The target is a bacterial HigA family addiction module antidote protein.

Target sequence: MMRNQMRPIHPGEILREEFVVPFGMSGNALARALHVPANRINAILNESRNLTADTALRLARFFGTTPEFWMNLQKTYELRLAEVSTGVVIQRSIKPNQPGLASPDRSSSPKRSKKVA

Starting nanobody, numbered sequentially along the chain: QVQLQESGGGLVAAGGSLRLSCAASGNINSRYIVGWYRQAPGKERELVASIFGEILTDYADSVKGRFTISRDNAKNTVYLAMASLKPEDTAVYYCAALSINVGGVFLTSVDDVDYWGQGTQVTVSS

Here is the predicted structure of the unmutated complex.
């Protein structure tokens, strides 16, 4: 079955499934490597805590990504979460200031950050 | 460097199915966002679908519910399963890849792409 890309995907799911699990790490080991309290990392991995810019910088350094990779995951999560919860109500209740700009449906993913290198 | 080679294109009747493959000569697993673009004659190249890992997928609105992107890390290959094909799906389909160390989570702009394949023609007859 095709995965529904419309569902909100918390950055902790990506961190767990694409990084932590394949590396064979525990949340506690990651927290030690990042020099942060274990409860911060474990809460993110359990999808109960937002990923902040400070955490994004530490993850980027440790895993060799950009900080923007992590911040964009968090941004996409927050937007999709809001869209799933209130998107229809917003579309029905708020009239666009310029009517031609309201169409078509904008539920696709956000644009990627510019290249750093 | 990464080299991408598409296959699986061809001629198919409307309503039919095809599966495109994108084989990579380099490691595209956990460090690349991979996807498919298409370009119809006289049109701009447009994103069709992208994937990072197993769960971060994105699709163009025009193909949602009909196309499925997936990957096989053991074969270093990304697939595009295309069902319920329509004549407007006729295009050259290009595999594309972008390293996650340059930022971003989805392929959205042709300017973001680090590596392109040569393309494979898909023609859907009415």
């Amino acid at each position: 079955m095709m995965r529904n890309q419309m569902r909100p995907i918390h950055p902790g799911e990506i961190l767990r499934e694409e990084f932590v699990v394949p590396f064979g790490m525990s949340g506690n080991a990651l927290a030690r490597a990042l020099h942060v309290p274990a409860n911060r990392i474990n809460a993110i991995l359990n999808e109960s805590r937002n990923l902040t810019a400070d955490t994004a910088l530490r993850l980027a350094r440790f895993f060799g990504t950009t900080p923007e990779f992590w911040m964009n995951l968090q941004k996409t999560y927050e937007l999709r979460l809001a869209e799933v919860s209130t998107g229809v109500v917003i579309q029905r209740s708020i009239k666009p200031n310029q009517p031609g700009l309201a169409s078509p449906d904008r539920s696709s993913s956000p644009k990627r950050s510019k290249k750093v290198a | 460097q990464v080299q991408l080679q598409e296959s699986g294109g061809g001629l198919v009747a409307a309503g039919g199915s095809l599966r495109l493959s994108c084989a990579a000569s380099g490691n595209i697993n956990s460090r690349y966002i991979v996807g498919w673009y298409r370009q119809a004659p006289g049109k701009e190249r447009e994103l069709v679908a992208s994937i990072f890992g197993e769960i971060l997928t994105d699709y163009a609105d025009s193909v949602k519910g009909r196309f499925t992107i997936s990957r096989d890390n053991a074969k270093n290959t990304v697939y595009l399963a295309m069902a319920s094909l329509k004549p407007e799906d006729t295009a050259v389909y290009y595999c594309a890849a972008l390293s996650i160390n340059v930022g971003g989570v989805f392929l959205t702009s042709v300017d973001d792409v680090d590596y392109w394949g040569q393309g494979t023609q898909v023609t859907v007859s009415s």

Every structure and binding outcome here is a computational prediction, with nothing measured.

Q: Does mutating the binder's arginine 31 to aspartate and phenylalanine 106 to asparagine reduce predicted binding?

A: Yes, it reduces it, so the starting design remains the parent, the best design so far. In CDR1, Arg31 hydrogen-bonds to the target backbone at Phe63 and Gly64. In CDR3, Phe106 rests against target Thr76 and makes a backbone hydrogen bond to Arg112. The candidate has no reliable pose, and either mutation could be responsible.

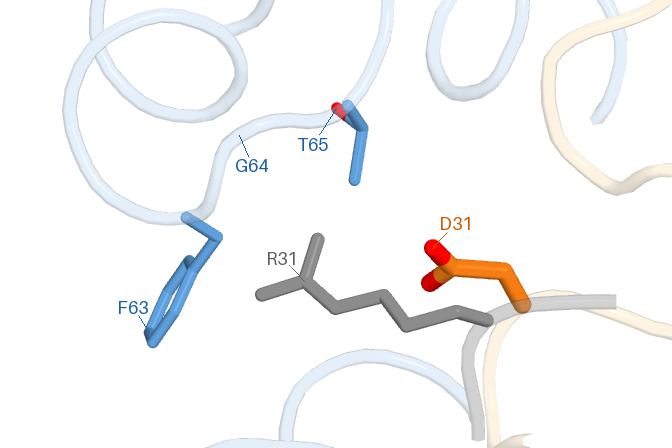
Arginine 31 to aspartate near target Phe63, Gly64 and Thr65, with the old side chain gray, the new one orange and target residues blue. The close-ups each come from a single predicted structure, whose polar contacts are dashed; the discussion ignores those that don't recur across predictions.

Q: How would you characterise the predicted effect of isoleucine 100 to valine?

A: Neutral: binding is about unaltered, and the parent stays. Ile100 in CDR3 packs against target Thr65 and Phe69. Valine may keep enough of that branched, nonpolar character, though its placement is uncertain.

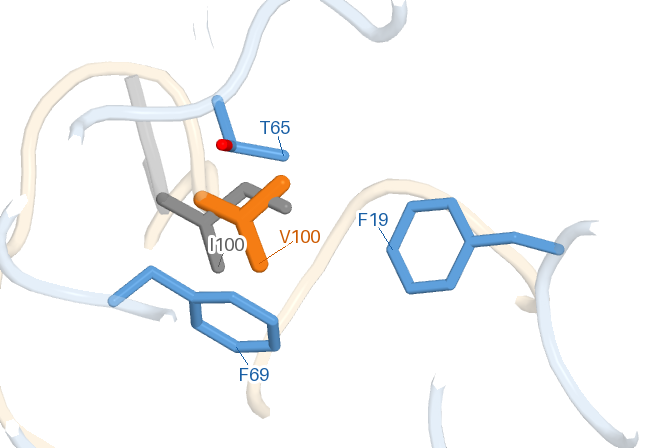
Isoleucine 100 to valine near target Phe19, Thr65 and Phe69.

Q: Which direction does predicted binding move with threonine 57 to phenylalanine?

A: Nowhere; it stays roughly flat, and the parent is kept. Thr57 in CDR2 grazes target Gln5, whereas the larger ring lies against Arg3 and Gln5 in a shifted pose. Extra contact near the target's N-terminus apparently adds little.

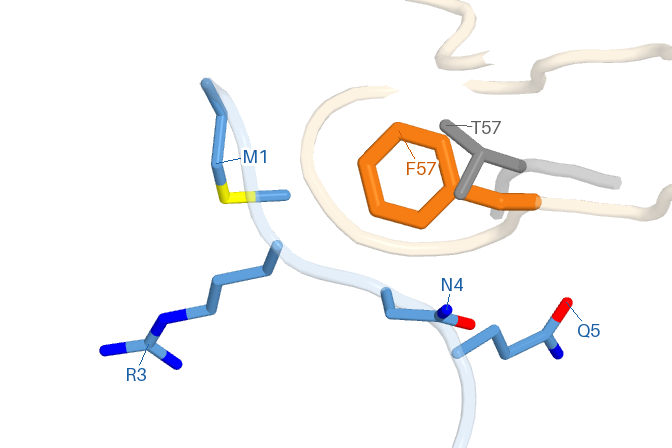
Threonine 57 to phenylalanine near target Arg3, Asn4 and Gln5.

Q: Is predicted binding lower or higher after tyrosine 59 to arginine?

A: Neither; it is essentially the same, so the parent stands. Tyr59 in CDR2 leans on target Gln5. Arginine cannot be placed confidently, but the outcome suggests a ring is not essential here.

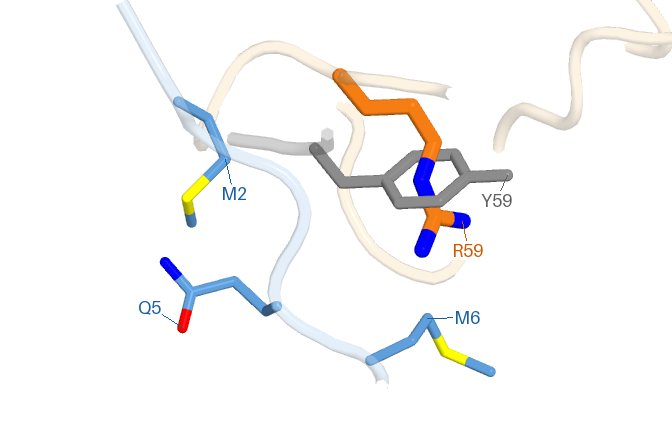
Tyrosine 59 to arginine near target Met2, Gln5 and Met6.

Q: Does mutating isoleucine 33 to valine and threonine 108 to alanine reduce modelled binding?

A: No, binding holds, and neither mutation is kept. Position 33 in CDR1 has no consistent target contact before or after. Thr108 in CDR3 hydrogen-bonds to the backbone of target Arg112, a link that alanine, lacking a hydroxyl, loses as the pose shifts.

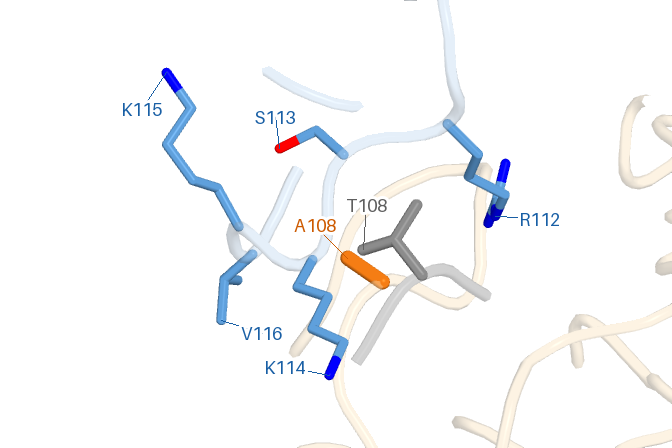
Threonine 108 to alanine near target Arg112 through Val116, with the parent laid onto the new pose.

Q: How would you characterise the computed effect of threonine 108 to valine?

A: Neutral: binding is much the same, and the parent stays. Valine also loses the bond to target Arg112, while the binder shifts and its Asp58 gains a salt bridge to target Arg80. Both substitutions suggest the hydroxyl is dispensable.

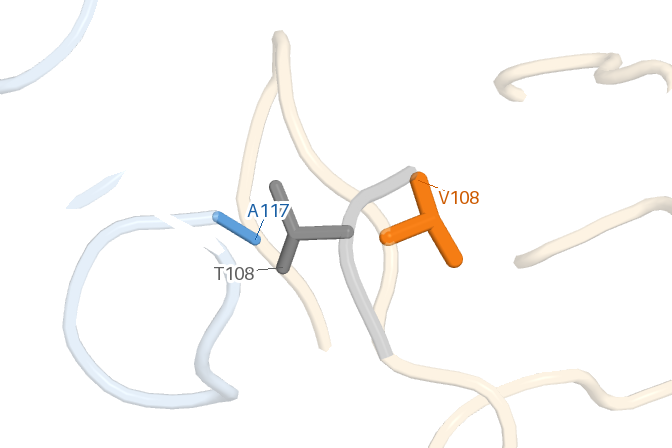
Threonine 108 to valine near target Ala117, with the parent laid onto the new pose.

Q: Which direction does predicted binding move with tyrosine 59 to serine and asparagine 101 to aspartate?

A: Downward, so both are dropped. Tyr59 meets target Gln5, and Asn101 in CDR3 brushes the target loop from Gly64 to Thr66. The candidate's pose is uncertain, leaving the lost bulk and the added charge both possible causes.

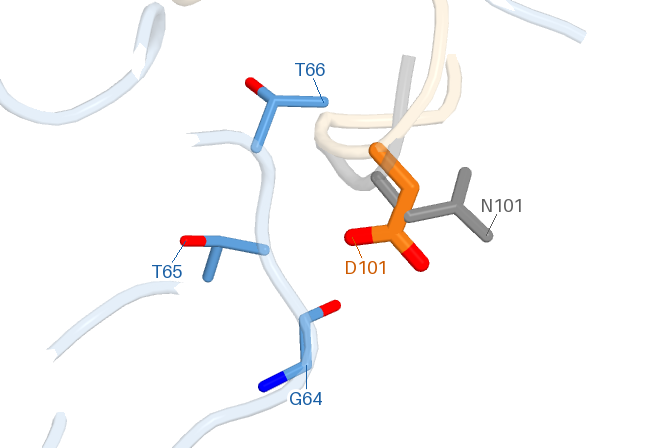
Asparagine 101 to aspartate near target Gly64, Thr65 and Thr66, with the candidate laid onto the parent's pose.

Q: Is expected binding lower or higher after valine 102 to serine?

A: Much higher, and this candidate becomes the parent. Val102 in CDR3 only skims target Thr66 and Ser113 through Lys115, and serine has no steady contact. However, the pose shifts: binder Ile55 gains packing against target Ile9, and binder Gly103 forms a backbone hydrogen bond to target Asn72. A smaller, polar side chain may let the loop settle better.

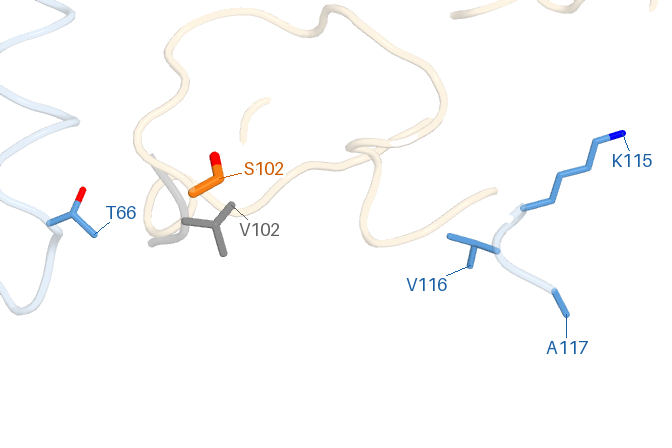
Valine 102 to serine near target Thr66, Lys115, Val116 and Ala117.

Q: Does isoleucine 55 to serine reduce predicted binding?

A: Yes, sharply, and the parent keeps isoleucine. Ile55 in CDR2 packs against target Ile9 and the helix bearing Glu13 and Ile14. Serine is probably too small and polar to cover this surface, and no dependable pose emerges.

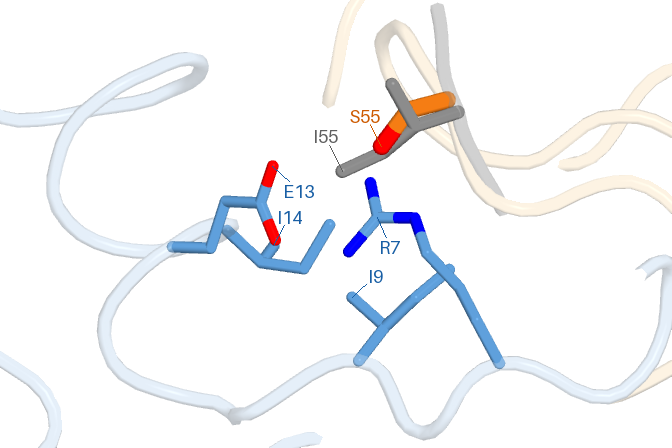
Isoleucine 55 to serine near target Arg7, Ile9, Glu13 and Ile14, with the candidate laid onto the parent's pose.

Q: How would you characterise the predicted effect of isoleucine 100 to phenylalanine with phenylalanine 106 to proline?

A: Strongly unfavourable: binding suffers, and both are discarded. In the parent, Ile100 meets target Phe69 and Phe106 meets target Thr76. A ring could crowd the first site, or proline could distort CDR3, but the pose is unreliable and the effects cannot be separated.

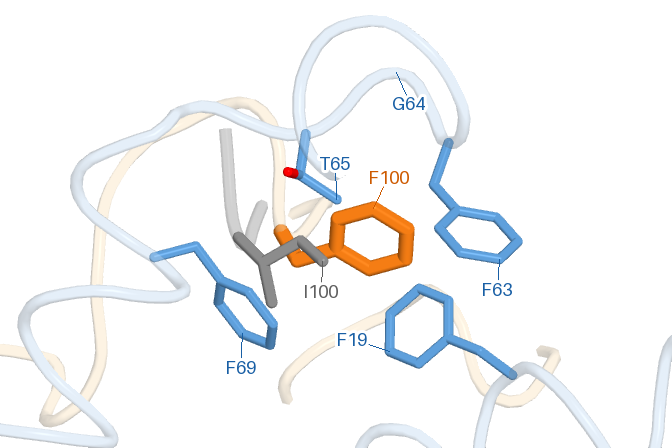
Isoleucine 100 to phenylalanine near target Phe19, Phe63, Thr65 and Phe69.

Q: Which direction does modelled binding move with leucine 56 to isoleucine?

A: Steeply downward, so leucine stays. Leu56 in CDR2 sits against target Ile9, while the candidate cannot be positioned with confidence. Isoleucine is equally large but branches nearer the backbone, suggesting that shape matters here as well as hydrophobicity.

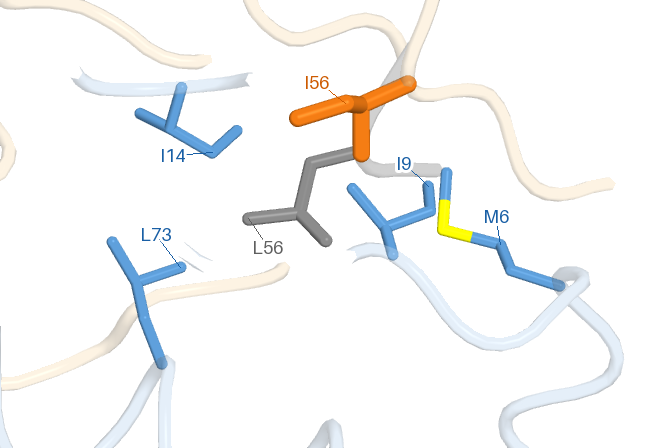
Leucine 56 to isoleucine near target Met6, Ile9, Ile14 and Leu73.

Q: Is predicted binding lower or higher after aspartate 114 to isoleucine?

A: Lower, and the parent is retained. Neither side chain at this CDR3 position steadily touches the target. The pose shifts, but the contacts do not explain the loss.

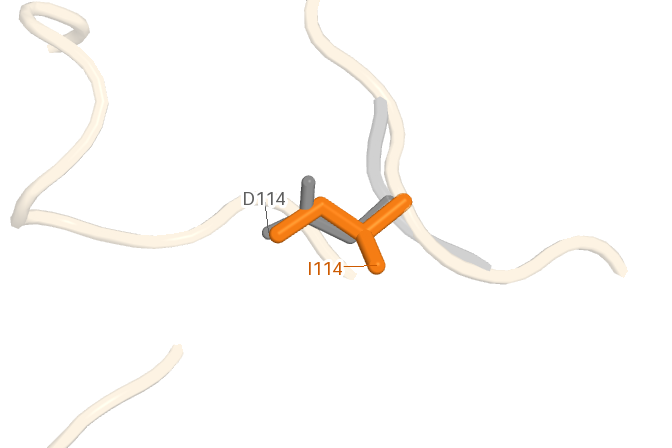
Aspartate 114 to isoleucine, with the parent laid onto the new pose and no target residue close enough to draw.

Q: Does mutating serine 30 to asparagine and threonine 57 to lysine reduce computed binding?

A: No, it increases it, and both enter the parent. Ser30 in CDR1 grazes target Glu18 and Phe19; the longer asparagine packs against both and hydrogen-bonds to the Glu18 backbone. Position 57 trades a glancing contact with target Arg80 for one with Met6. The pose shifts, bringing binder Ile100 against target Thr65. Asparagine's contacts offer a plausible explanation, but neither mutation is tested alone.

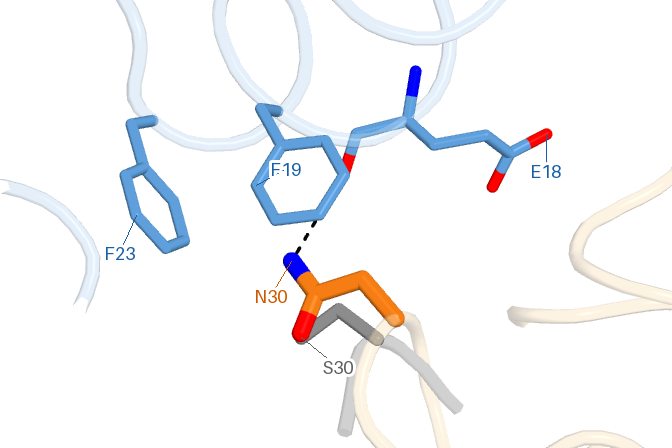
Serine 30 to asparagine near target Glu18, Phe19 and Phe23.

Q: How would you characterise the predicted effect of isoleucine 55 to serine in this parent?

A: Unfavourable: binding suffers, and isoleucine stays. Packing against target Glu13 and Ile14 gives way to a hydrogen bond with Glu13. As the pose shifts, binder Asn101 packs against target Thr65 and hydrogen-bonds to the backbone at Gly64 and Thr66. Meanwhile, binder Phe52 loses its contact with target Glu18, and Ile100 its contact with Thr65. The new polar links apparently cannot replace the lost packing.

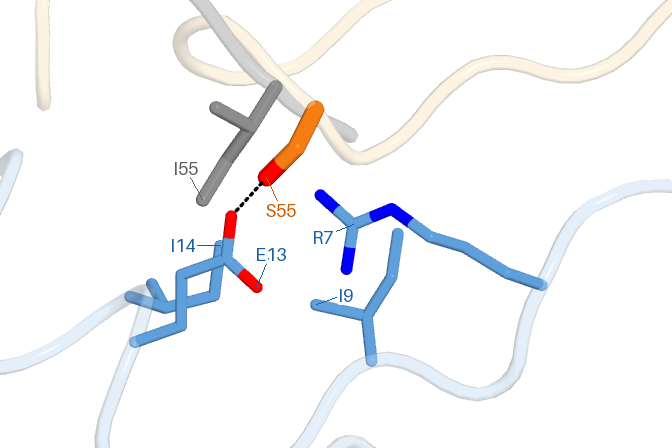
Isoleucine 55 to serine near target Arg7, Ile9, Glu13 and Ile14.

Q: Which direction does expected binding move with phenylalanine 52 to isoleucine and lysine 57 to phenylalanine?

A: Far downward, so neither is kept. Phe52 in CDR2 nestles among target Ile14, Glu18, Phe19 and Phe69, whereas isoleucine scarcely reaches Phe69. Phe57 packs against target Met6, which lysine only brushes, and binder Ile100 loses contact with target Thr65. Losing the ring at 52 seems the likelier cause, since Phe57 is tolerated in the starting design, but the pairing leaves this unproven.

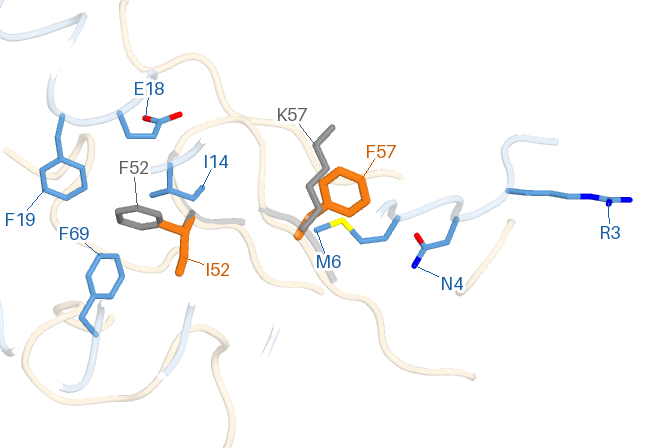
Phenylalanine 52 to isoleucine and lysine 57 to phenylalanine near target Met6, Ile14, Glu18, Phe19 and Phe69.

Q: Is predicted binding lower or higher after glycine 104 to lysine?

A: Higher, and the mutation is carried forward. Gly104 in CDR3 lightly touches target Phe69 and Lys114, while lysine only grazes Phe69. The pose shifts, but no new contact accounts for the gain.

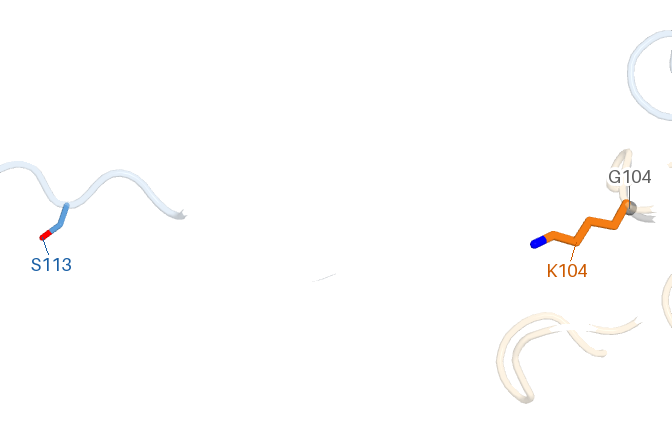
Glycine 104 to lysine near target Ser113.

The best design overall carries Asn30, Lys57, Ser102 and Lys104. It has a confidently modelled interface and is predicted to bind far better than the starting nanobody.

Final sequence: QVQLQESGGGLVAAGGSLRLSCAASGNINNRYIVGWYRQAPGKERELVASIFGEILKDYADSVKGRFTISRDNAKNTVYLAMASLKPEDTAVYYCAALSINSGKVFLTSVDDVDYWGQGTQVTVSS

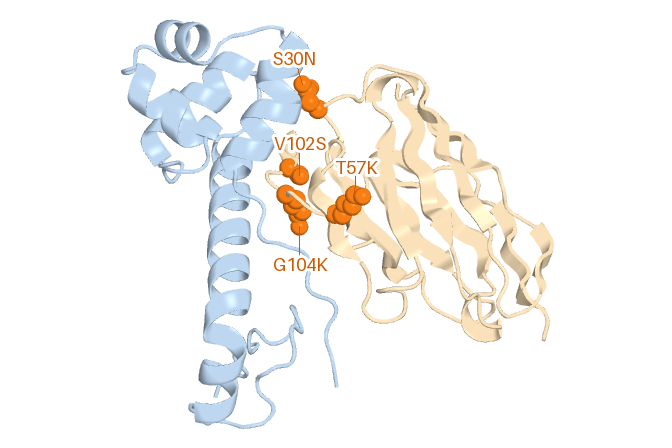
The final complex, with the target pale blue, the binder pale orange and side chains that differ from the start as orange spheres.

The predictions favour a binder that covers the target's hydrophobic surface at Ile9, Ile14, Phe19, Phe69 and Leu73. In the binder, that suggests an aromatic ring at 52, isoleucine at 55, leucine at 56 and branched aliphatic side chains at 100 and the untested 105, with Phe106 against target Thr76. Hydrogen bonds complete the interface: binder Asn30, Glu54 and framework Asn73 reach target Glu18, Arg31 reaches the Phe63 and Gly64 backbone, and the Gly103 backbone reaches Asn72. Serine at 102 and lysine at 104 are favoured, perhaps through loop positioning.

The predictions argue against serine at 55, isoleucine at 56 or 114 and, less certainly, removing the rings at 52 or 106. The bond from binder Thr108 to the target's tail appears optional.